Q: The target is the CCA-adding enzyme C-terminal domain-containing protein from Geomicrobium sp. JCM 19038.

Target sequence: MPTDVELFYEGLVNHLTAENVHRAMTAQGRSRHKELVKRFNQLPIQSLRDLAITPTQMIKELHVKPGPWIQRLLHTLAVFVINKEIVNDKKLLLHKARELYDETSIT

Starting antibody Fv, numbered sequentially along each chain: VH: EVQLVESGGGLVQPDGSLRLSCAVSGYSSVSDIYLNWIRQTPGKGLEWVASVNPQGETYYNPSVKGRITISRDGSKNTFYLQMNSLRAEDTAVYYCAKSILYYGDLAFDVWGQGTLVTVSS VL: DIQLTQSPSSLSASVGDRVTITCRASKSLSLFGRNALNWYQQKPGRAPKLLIYAASRLQSGVPSRFSGSGSGTHFTLTISSLQPEDFATYYCQQDYDTPFTFGQGTKVEIK

Computed backbone of the complex, before any changes:
Amino acid sequence: MPTDVELFYEGLVNHLTAENVHRAMTAQGRSRHKELVKRFNQLPIQSLRDLAITPTQMIKELHVKPGPWIQRLLHTLAVFVINKEIVNDKKLLLHKARELYDETSIT
Amino acid sequence: EVQLVESGGGLVQPDGSLRLSCAVSGYSSVSDIYLNWIRQTPGKGLEWVASVNPQGETYYNPSVKGRITISRDGSKNTFYLQMNSLRAEDTAVYYCAKSILYYGDLAFDVWGQGTLVTVSS
Amino acid sequence: DIQLTQSPSSLSASVGDRVTITCRASKSLSLFGRNALNWYQQKPGRAPKLLIYAASRLQSGVPSRFSGSGSGTHFTLTISSLQPEDFATYYCQQDYDTPFTFGQGTKVEIK
């Protein structure tokens, strides 16, 4: 069984596509597909758009220049939320983003 | 499956211009893609040229800034590299490649076949 | 700019050999708990192929004889038992910050 993070990245597009082919082949595949869809829908978020913060808000609130690190930070916050280590809340996510950014050597 | 196909390479005179294209299939939106251009010469190896992220922000190698522009057209699922004021050192095979984006990692996981740009002397 | 230096620049090996290639970065590549260092294989006339990302994560479809390790500034790519199709040039590459940069390459040749 995949982890919740694996399910998030592989699940909606890749798992549903692979599970649809697998489902056509076996009854066990149909049961597994239902289970994975249920788990995916129970994740705290199903896409990066579901995060309570945006890249624009991070840049504005952190007072930093845009860079390739934005993608990494956004996904890092998503993983914390998916693993239920942080609630999907703007203030908590901005606090965590500041903490993570301050640990780096970026500019 | 995601596929990238470059086109637009060829022979161009110094100070000339050329536009490379990178057609994307297997994705529904260019807004989901972090697209990169990388070039390679036999003597100088691999050099990252430019990127455009899913939000549309662009990044350039200082070696090409001001002469090269990356852009995208979502209606055609295509990315472009506009190259102006071309010089002999711009002669290379140009690849487009997408970033993996798993965990926000930017490793180039899918590459096109490459297109040759030759700036004649 | 972050410089990546590979060692060795070339090597000769036989099928079945264990091969280790190193990559040193001019600054730490640790970012948000991940190492921003990737490995590619390239054969003549072809595009590079991703083998390892985030220092140690095996790309889908890549044989398990390839592995990556290391952190900070020191990284290794290991091929546990060299196969005929593994004779190629190998590059490390950092995605920590722009400009993204590549190592100079390591050519693996048949002995």

A: The structures are computed rather than measured, and each substitution's effect is inferred from how a prediction rates the interface.

Q: What does heavy Q55E do in the first trial?

A: It is predicted to be neutral. In CDR-H2, the glutamine packs against target P55 and hydrogen-bonds to target Q71, whereas glutamate only grazes Q71. Those contacts seem dispensable, and the starting design remains the running best.

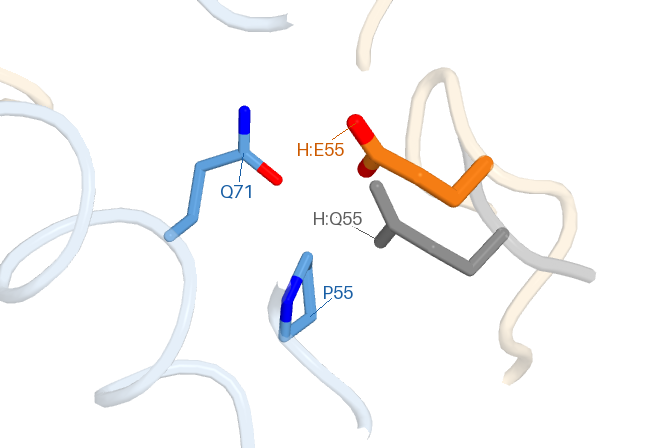
Heavy Q55E beside target P55 and Q71, with the old side chain gray, the new one orange and target residues blue. Throughout, dashed lines are the polar contacts of just the one model drawn; some don't hold up in repeat predictions, and the text doesn't count them.

Q: What about heavy L101G and Y102F with light A36V?

A: Together they are neutral by the score. In CDR-H3, G101 loses the backbone hydrogen bond to target H75, while F102 still lies against target Y9. Light V36 adds packing on target R72, so gains may offset losses.

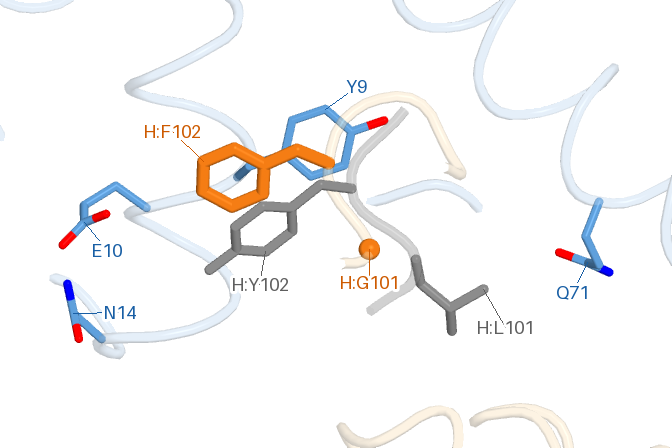
Heavy Y102F and L101G with target Y9, E10, N14 and Q71.

Q: And heavy Y102F alone?

A: The prediction is again neutral. The ring keeps target Y9 and also reaches V13, suggesting that the hydroxyl is unnecessary.

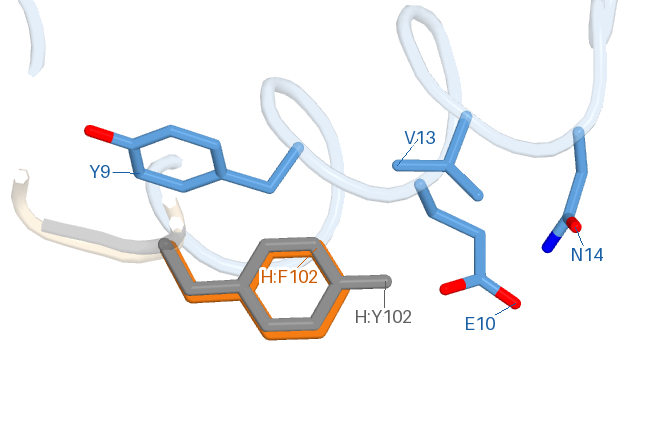
Heavy Y102F with target Y9, E10, V13 and N14.

Q: How does light Y96V fare?

A: The score hardly moves. This CDR-L3 tyrosine only brushes target S105 and I106, and valine has similarly faint contact with target P68 and R72. There seems little to lose here.

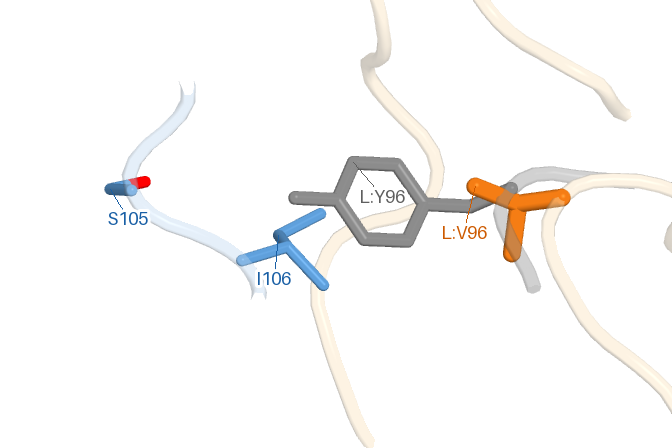
Light Y96V near target S105 and I106.

Q: What happens with heavy Y59L?

A: It is predicted to be neutral. The CDR-H2 tyrosine packs on target G67 and hydrogen-bonds to its backbone. Leucine cannot make that bond but covers both G67 and P68, which may compensate.

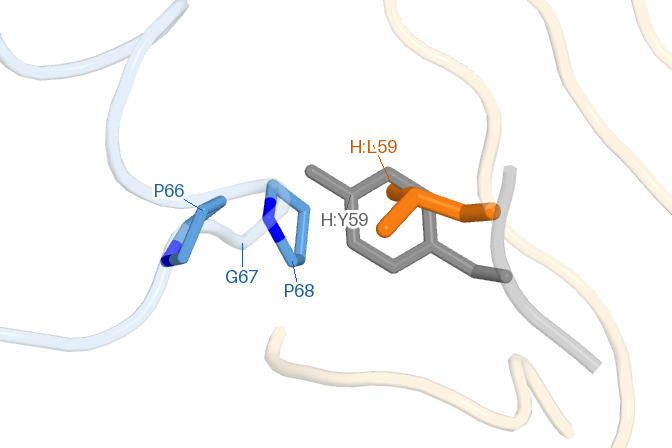
Heavy Y59L with target P66, G67 and P68.

Q: Does light Y96F change anything?

A: It comes out level with the running best. Phenylalanine trades slight contact with target S105 and I106 for slight contact with P68, consistent with a peripheral position.

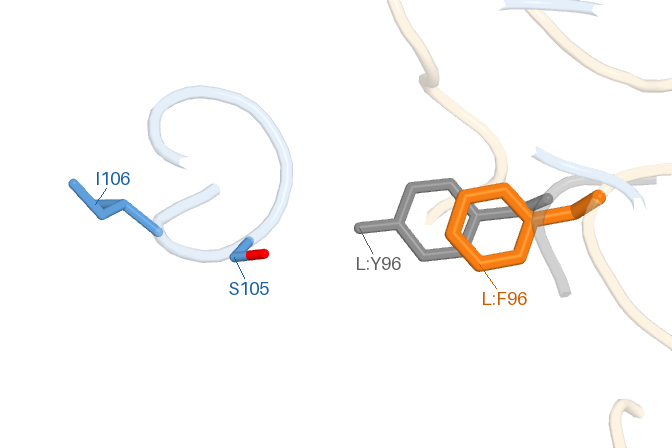
Light Y96F near target S105 and I106.

Q: What about light F32S?

A: It is predicted to be strongly deleterious. The CDR-L1 phenylalanine nestles among target R72, L73, L100 and T104, while serine scarcely reaches T104. Light L31 also loses target I106. A small polar side chain apparently cannot fill this largely hydrophobic site.

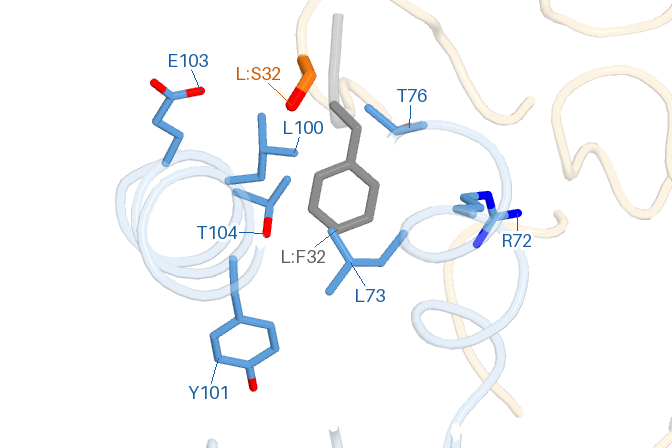
Light F32S with target R72, L73, L100 and T104.

Q: How does heavy N53D compare?

A: It is superior by the score and becomes the running best. Asparagine only skims target Q71, and aspartate skims I70 and Q71. However, heavy P54 and L101 now pack against Q71, light Y96 hydrogen-bonds to target S105, and light R34 no longer crowds the like charge of target R72. The benefit may therefore be indirect.

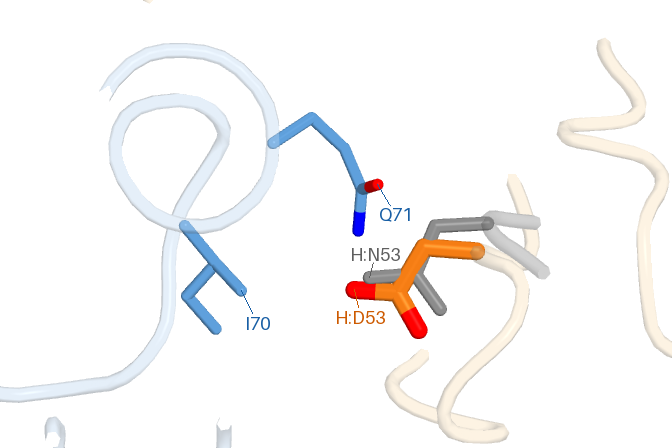
Heavy N53D beside target I70 and Q71.

Q: With D53 in place, what does heavy D105P do?

A: The variant is far inferior by the score. The CDR-H3 aspartate forms a salt bridge with target R72, while proline makes no stable contact, and heavy L101 and L106 lose target Q71. Both the missing charge and proline's backbone constraint could contribute.

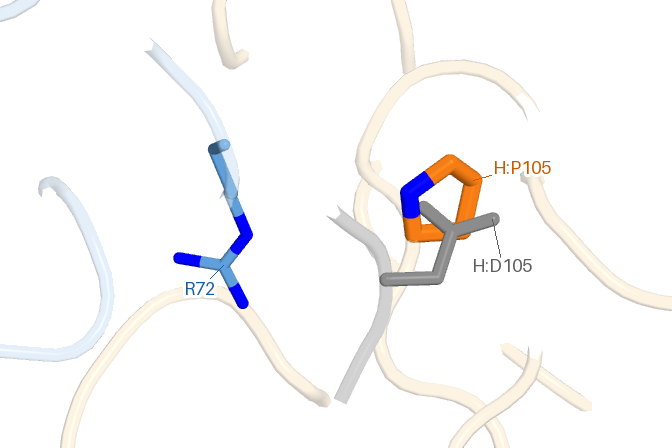
Heavy D105P beside target R72.

Q: What of heavy D32Y with light L31W and Y96L?

A: The set is predicted to be strongly deleterious. In CDR-H1, heavy 32 swaps a salt bridge with target R49 for packing on L12 and H15. Light W31 keeps target R72 but leaves T104 and I106 for W69. Light L96 also moves to W69, abandoning S105 and I106. The binder seems to shift, though no single substitution can be blamed.

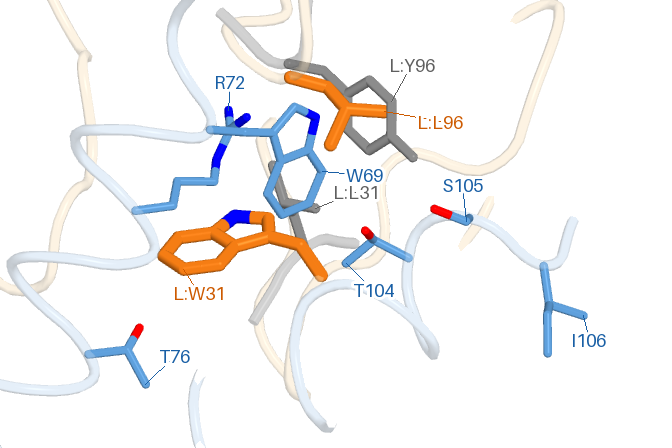
Light L31W and Y96L with target W69, R72, T104, S105 and I106.

Q: And heavy Y59D, L101P and Y102F together?

A: This combination is inferior by the score. D59 loses target G67, and F102 touches target Y9 and V13. P101 reaches V13 but gives up packing on target Q71 and the backbone hydrogen bond to H75. Heavy P54 and L106 also lose Q71. Since Y102F alone is neutral earlier, suspicion falls on the other two.

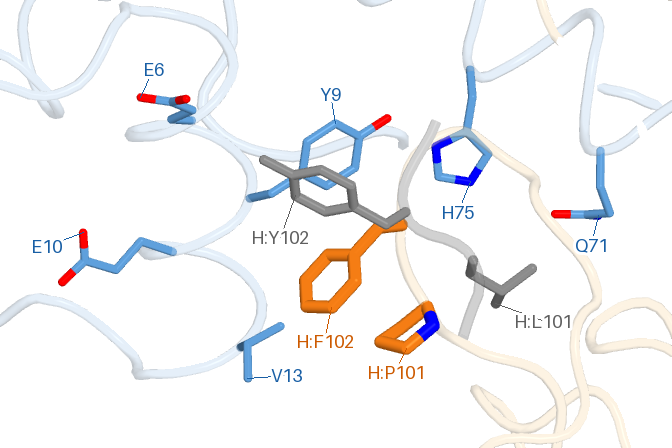
Heavy L101P and Y102F with target Y9, V13, Q71 and H75.

Q: How does heavy Y103E turn out?

A: It is predicted to be beneficial and joins D53 in the running best. Glutamate packs against target V5, Y9 and V79, just as tyrosine does. The ring appears unnecessary, but these contacts do not explain the gain.

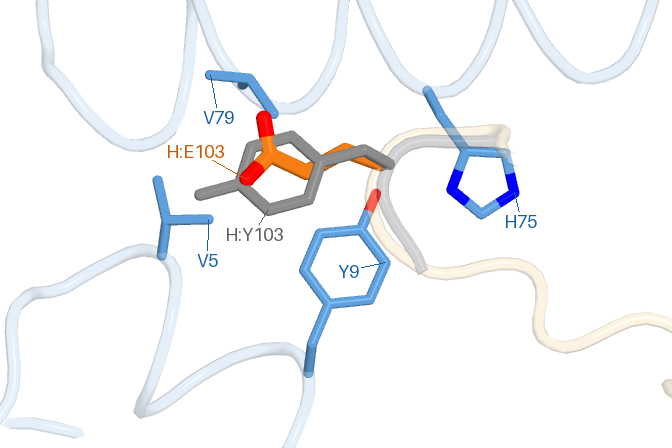
Heavy Y103E with target V5, Y9, H75 and V79.

Q: What about heavy Q55E and E57F with light S30I?

A: The score rates this superior, and all three are carried forward. In CDR-H2, E57 touches only target P66, whereas F57 spreads over I59, P66 and I70, a nonpolar patch suited to an aromatic ring. Heavy E55 keeps target P55 but loses the Q71 hydrogen bond, and light 30 has no stable contact either way. F57 is a plausible source of the gain, but it is not tested alone.

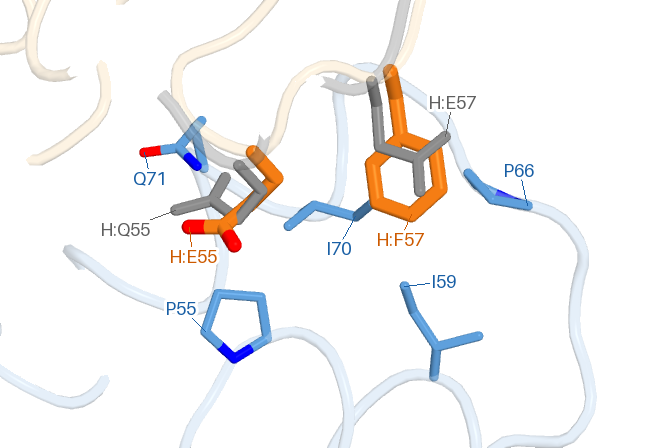
Heavy Q55E and E57F with target P55, I59, P66, I70 and Q71.

Q: What follows from heavy L101D and E103Q with light F100L?

A: The result is far inferior by the score. Heavy D101 leaves target Q71, and Q103 keeps packing on target Y9 but loses V5, V79 and its backbone hydrogen bond. Light L100 loses the contact phenylalanine makes with target P68, and light D95 loses its backbone bond to target R72. These simultaneous losses cannot be separated.

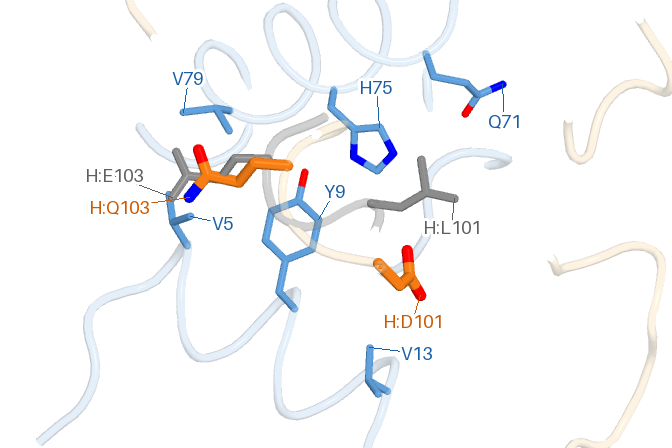
Heavy E103Q and L101D with target V5, Y9, Q71 and V79.

Q: What does heavy Y59D do by itself?

A: It is predicted to be neutral, although aspartate gives up the hydrogen bond to target G67 and most contact with G67 and P68. With leucine also tolerated, this position looks permissive. That points toward L101P in the earlier combination, though the background now differs.

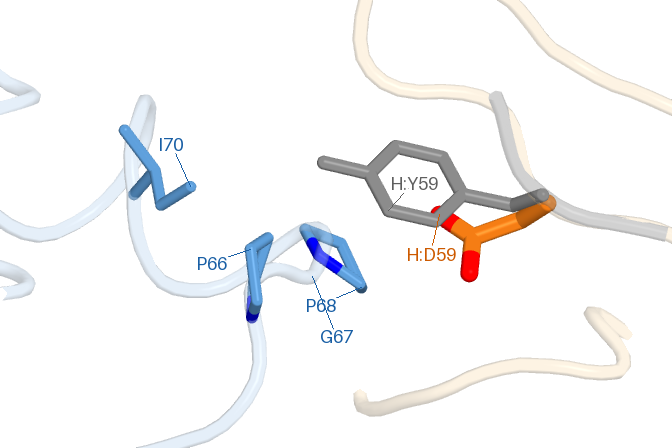
Heavy Y59D with target P66, G67, P68 and I70.

Q: How about heavy L106Y?

A: It is predicted to be deleterious. Both side chains pack against target P68 and R72 from CDR-H3. Heavy L101 loses target Q71, while new hydrogen bonds form to target R72 and S105. The larger ring may fit awkwardly, but the contacts give no clear cause.

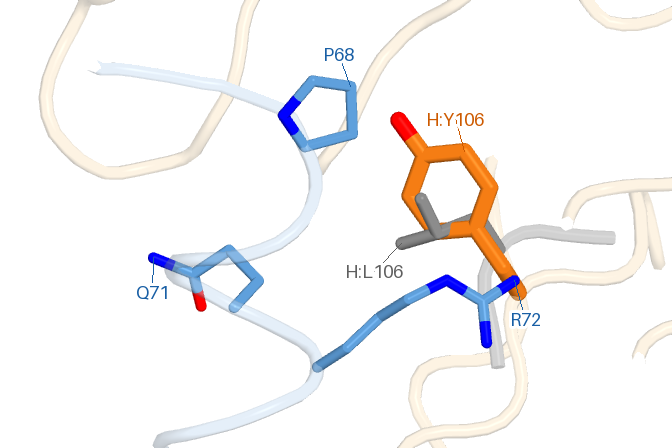
Heavy L106Y with target P68, Q71 and R72.

Q: And heavy Y34H with light F32P and D95Y?

A: This is predicted to be strongly deleterious. No reliable binding arrangement emerges, so new contacts cannot be described. Originally, heavy Y34 packs against target Q71, light F32 fills the site around target L73 and L100, and light D95 holds target R72 by a salt bridge and backbone hydrogen bond. Losing F32 could suffice, judging by F32S, but all three may contribute.

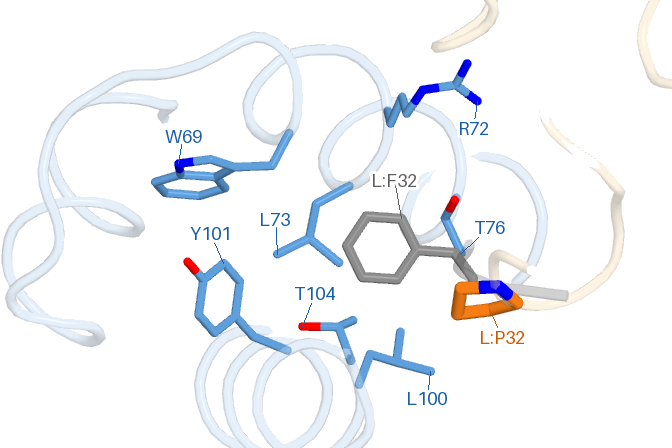
Light F32P laid onto the earlier design's pose, with target R72, L73, L100 and T104.

Q: What does heavy L106G do?

A: By the score it is neutral. Glycine gives up target P68 and only grazes R72, while light F32 gains target W69. Heavy L101 loses target Q71 here too, so that loss alone cannot explain the tyrosine result. Position 106 seems to tolerate less bulk more readily than more.

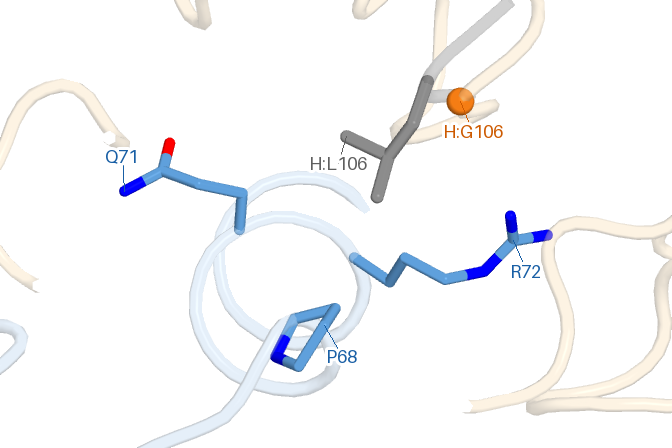
Heavy L106G with target P68, Q71 and R72.

Q: Which design is best overall?

A: It carries heavy N53D, Q55E, E57F and Y103E with light S30I. It is far superior to the start by the score, and its interface is predicted with confidence.

Final sequence: VH: EVQLVESGGGLVQPDGSLRLSCAVSGYSSVSDIYLNWIRQTPGKGLEWVASVDPEGFTYYNPSVKGRITISRDGSKNTFYLQMNSLRAEDTAVYYCAKSILYEGDLAFDVWGQGTLVTVSS VL: DIQLTQSPSSLSASVGDRVTITCRASKSLILFGRNALNWYQQKPGRAPKLLIYAASRLQSGVPSRFSGSGSGTHFTLTISSLQPEDFATYYCQQDYDTPFTFGQGTKVEIK

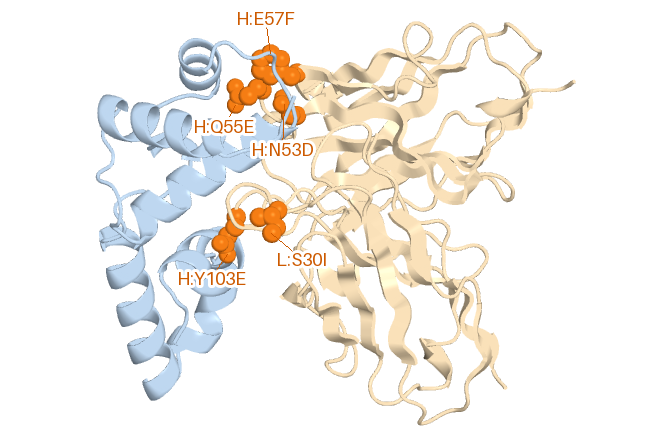
The whole final complex, with the target pale blue, the binder pale orange and side chains that differ from the start as orange spheres.

Q: What does this target want from a binder?

A: The predictions favor a large hydrophobic side chain at light 32, set among target R72, L73, L100 and T104, and an acidic one at heavy 105 to pair with R72. Single substitutions support these two positions most clearly. Light D95 also pairs with R72, heavy D32 pairs with target R49, heavy Y34 and L101 pack on target Q71, light L31 covers target T104 and I106, and light F100 meets target P68. These look worth keeping, though they are changed only in groups.

The predictions also favor aspartate at heavy 53, glutamate at heavy 103 and, less certainly, an aromatic ring at heavy 57 over target I59, P66 and I70. Heavy 55, 59 and 102 and light 96 accept the single substitutions tried. The things to avoid are a small side chain at light 32, proline at heavy 105 and possibly 101, and tyrosine's bulk at heavy 106.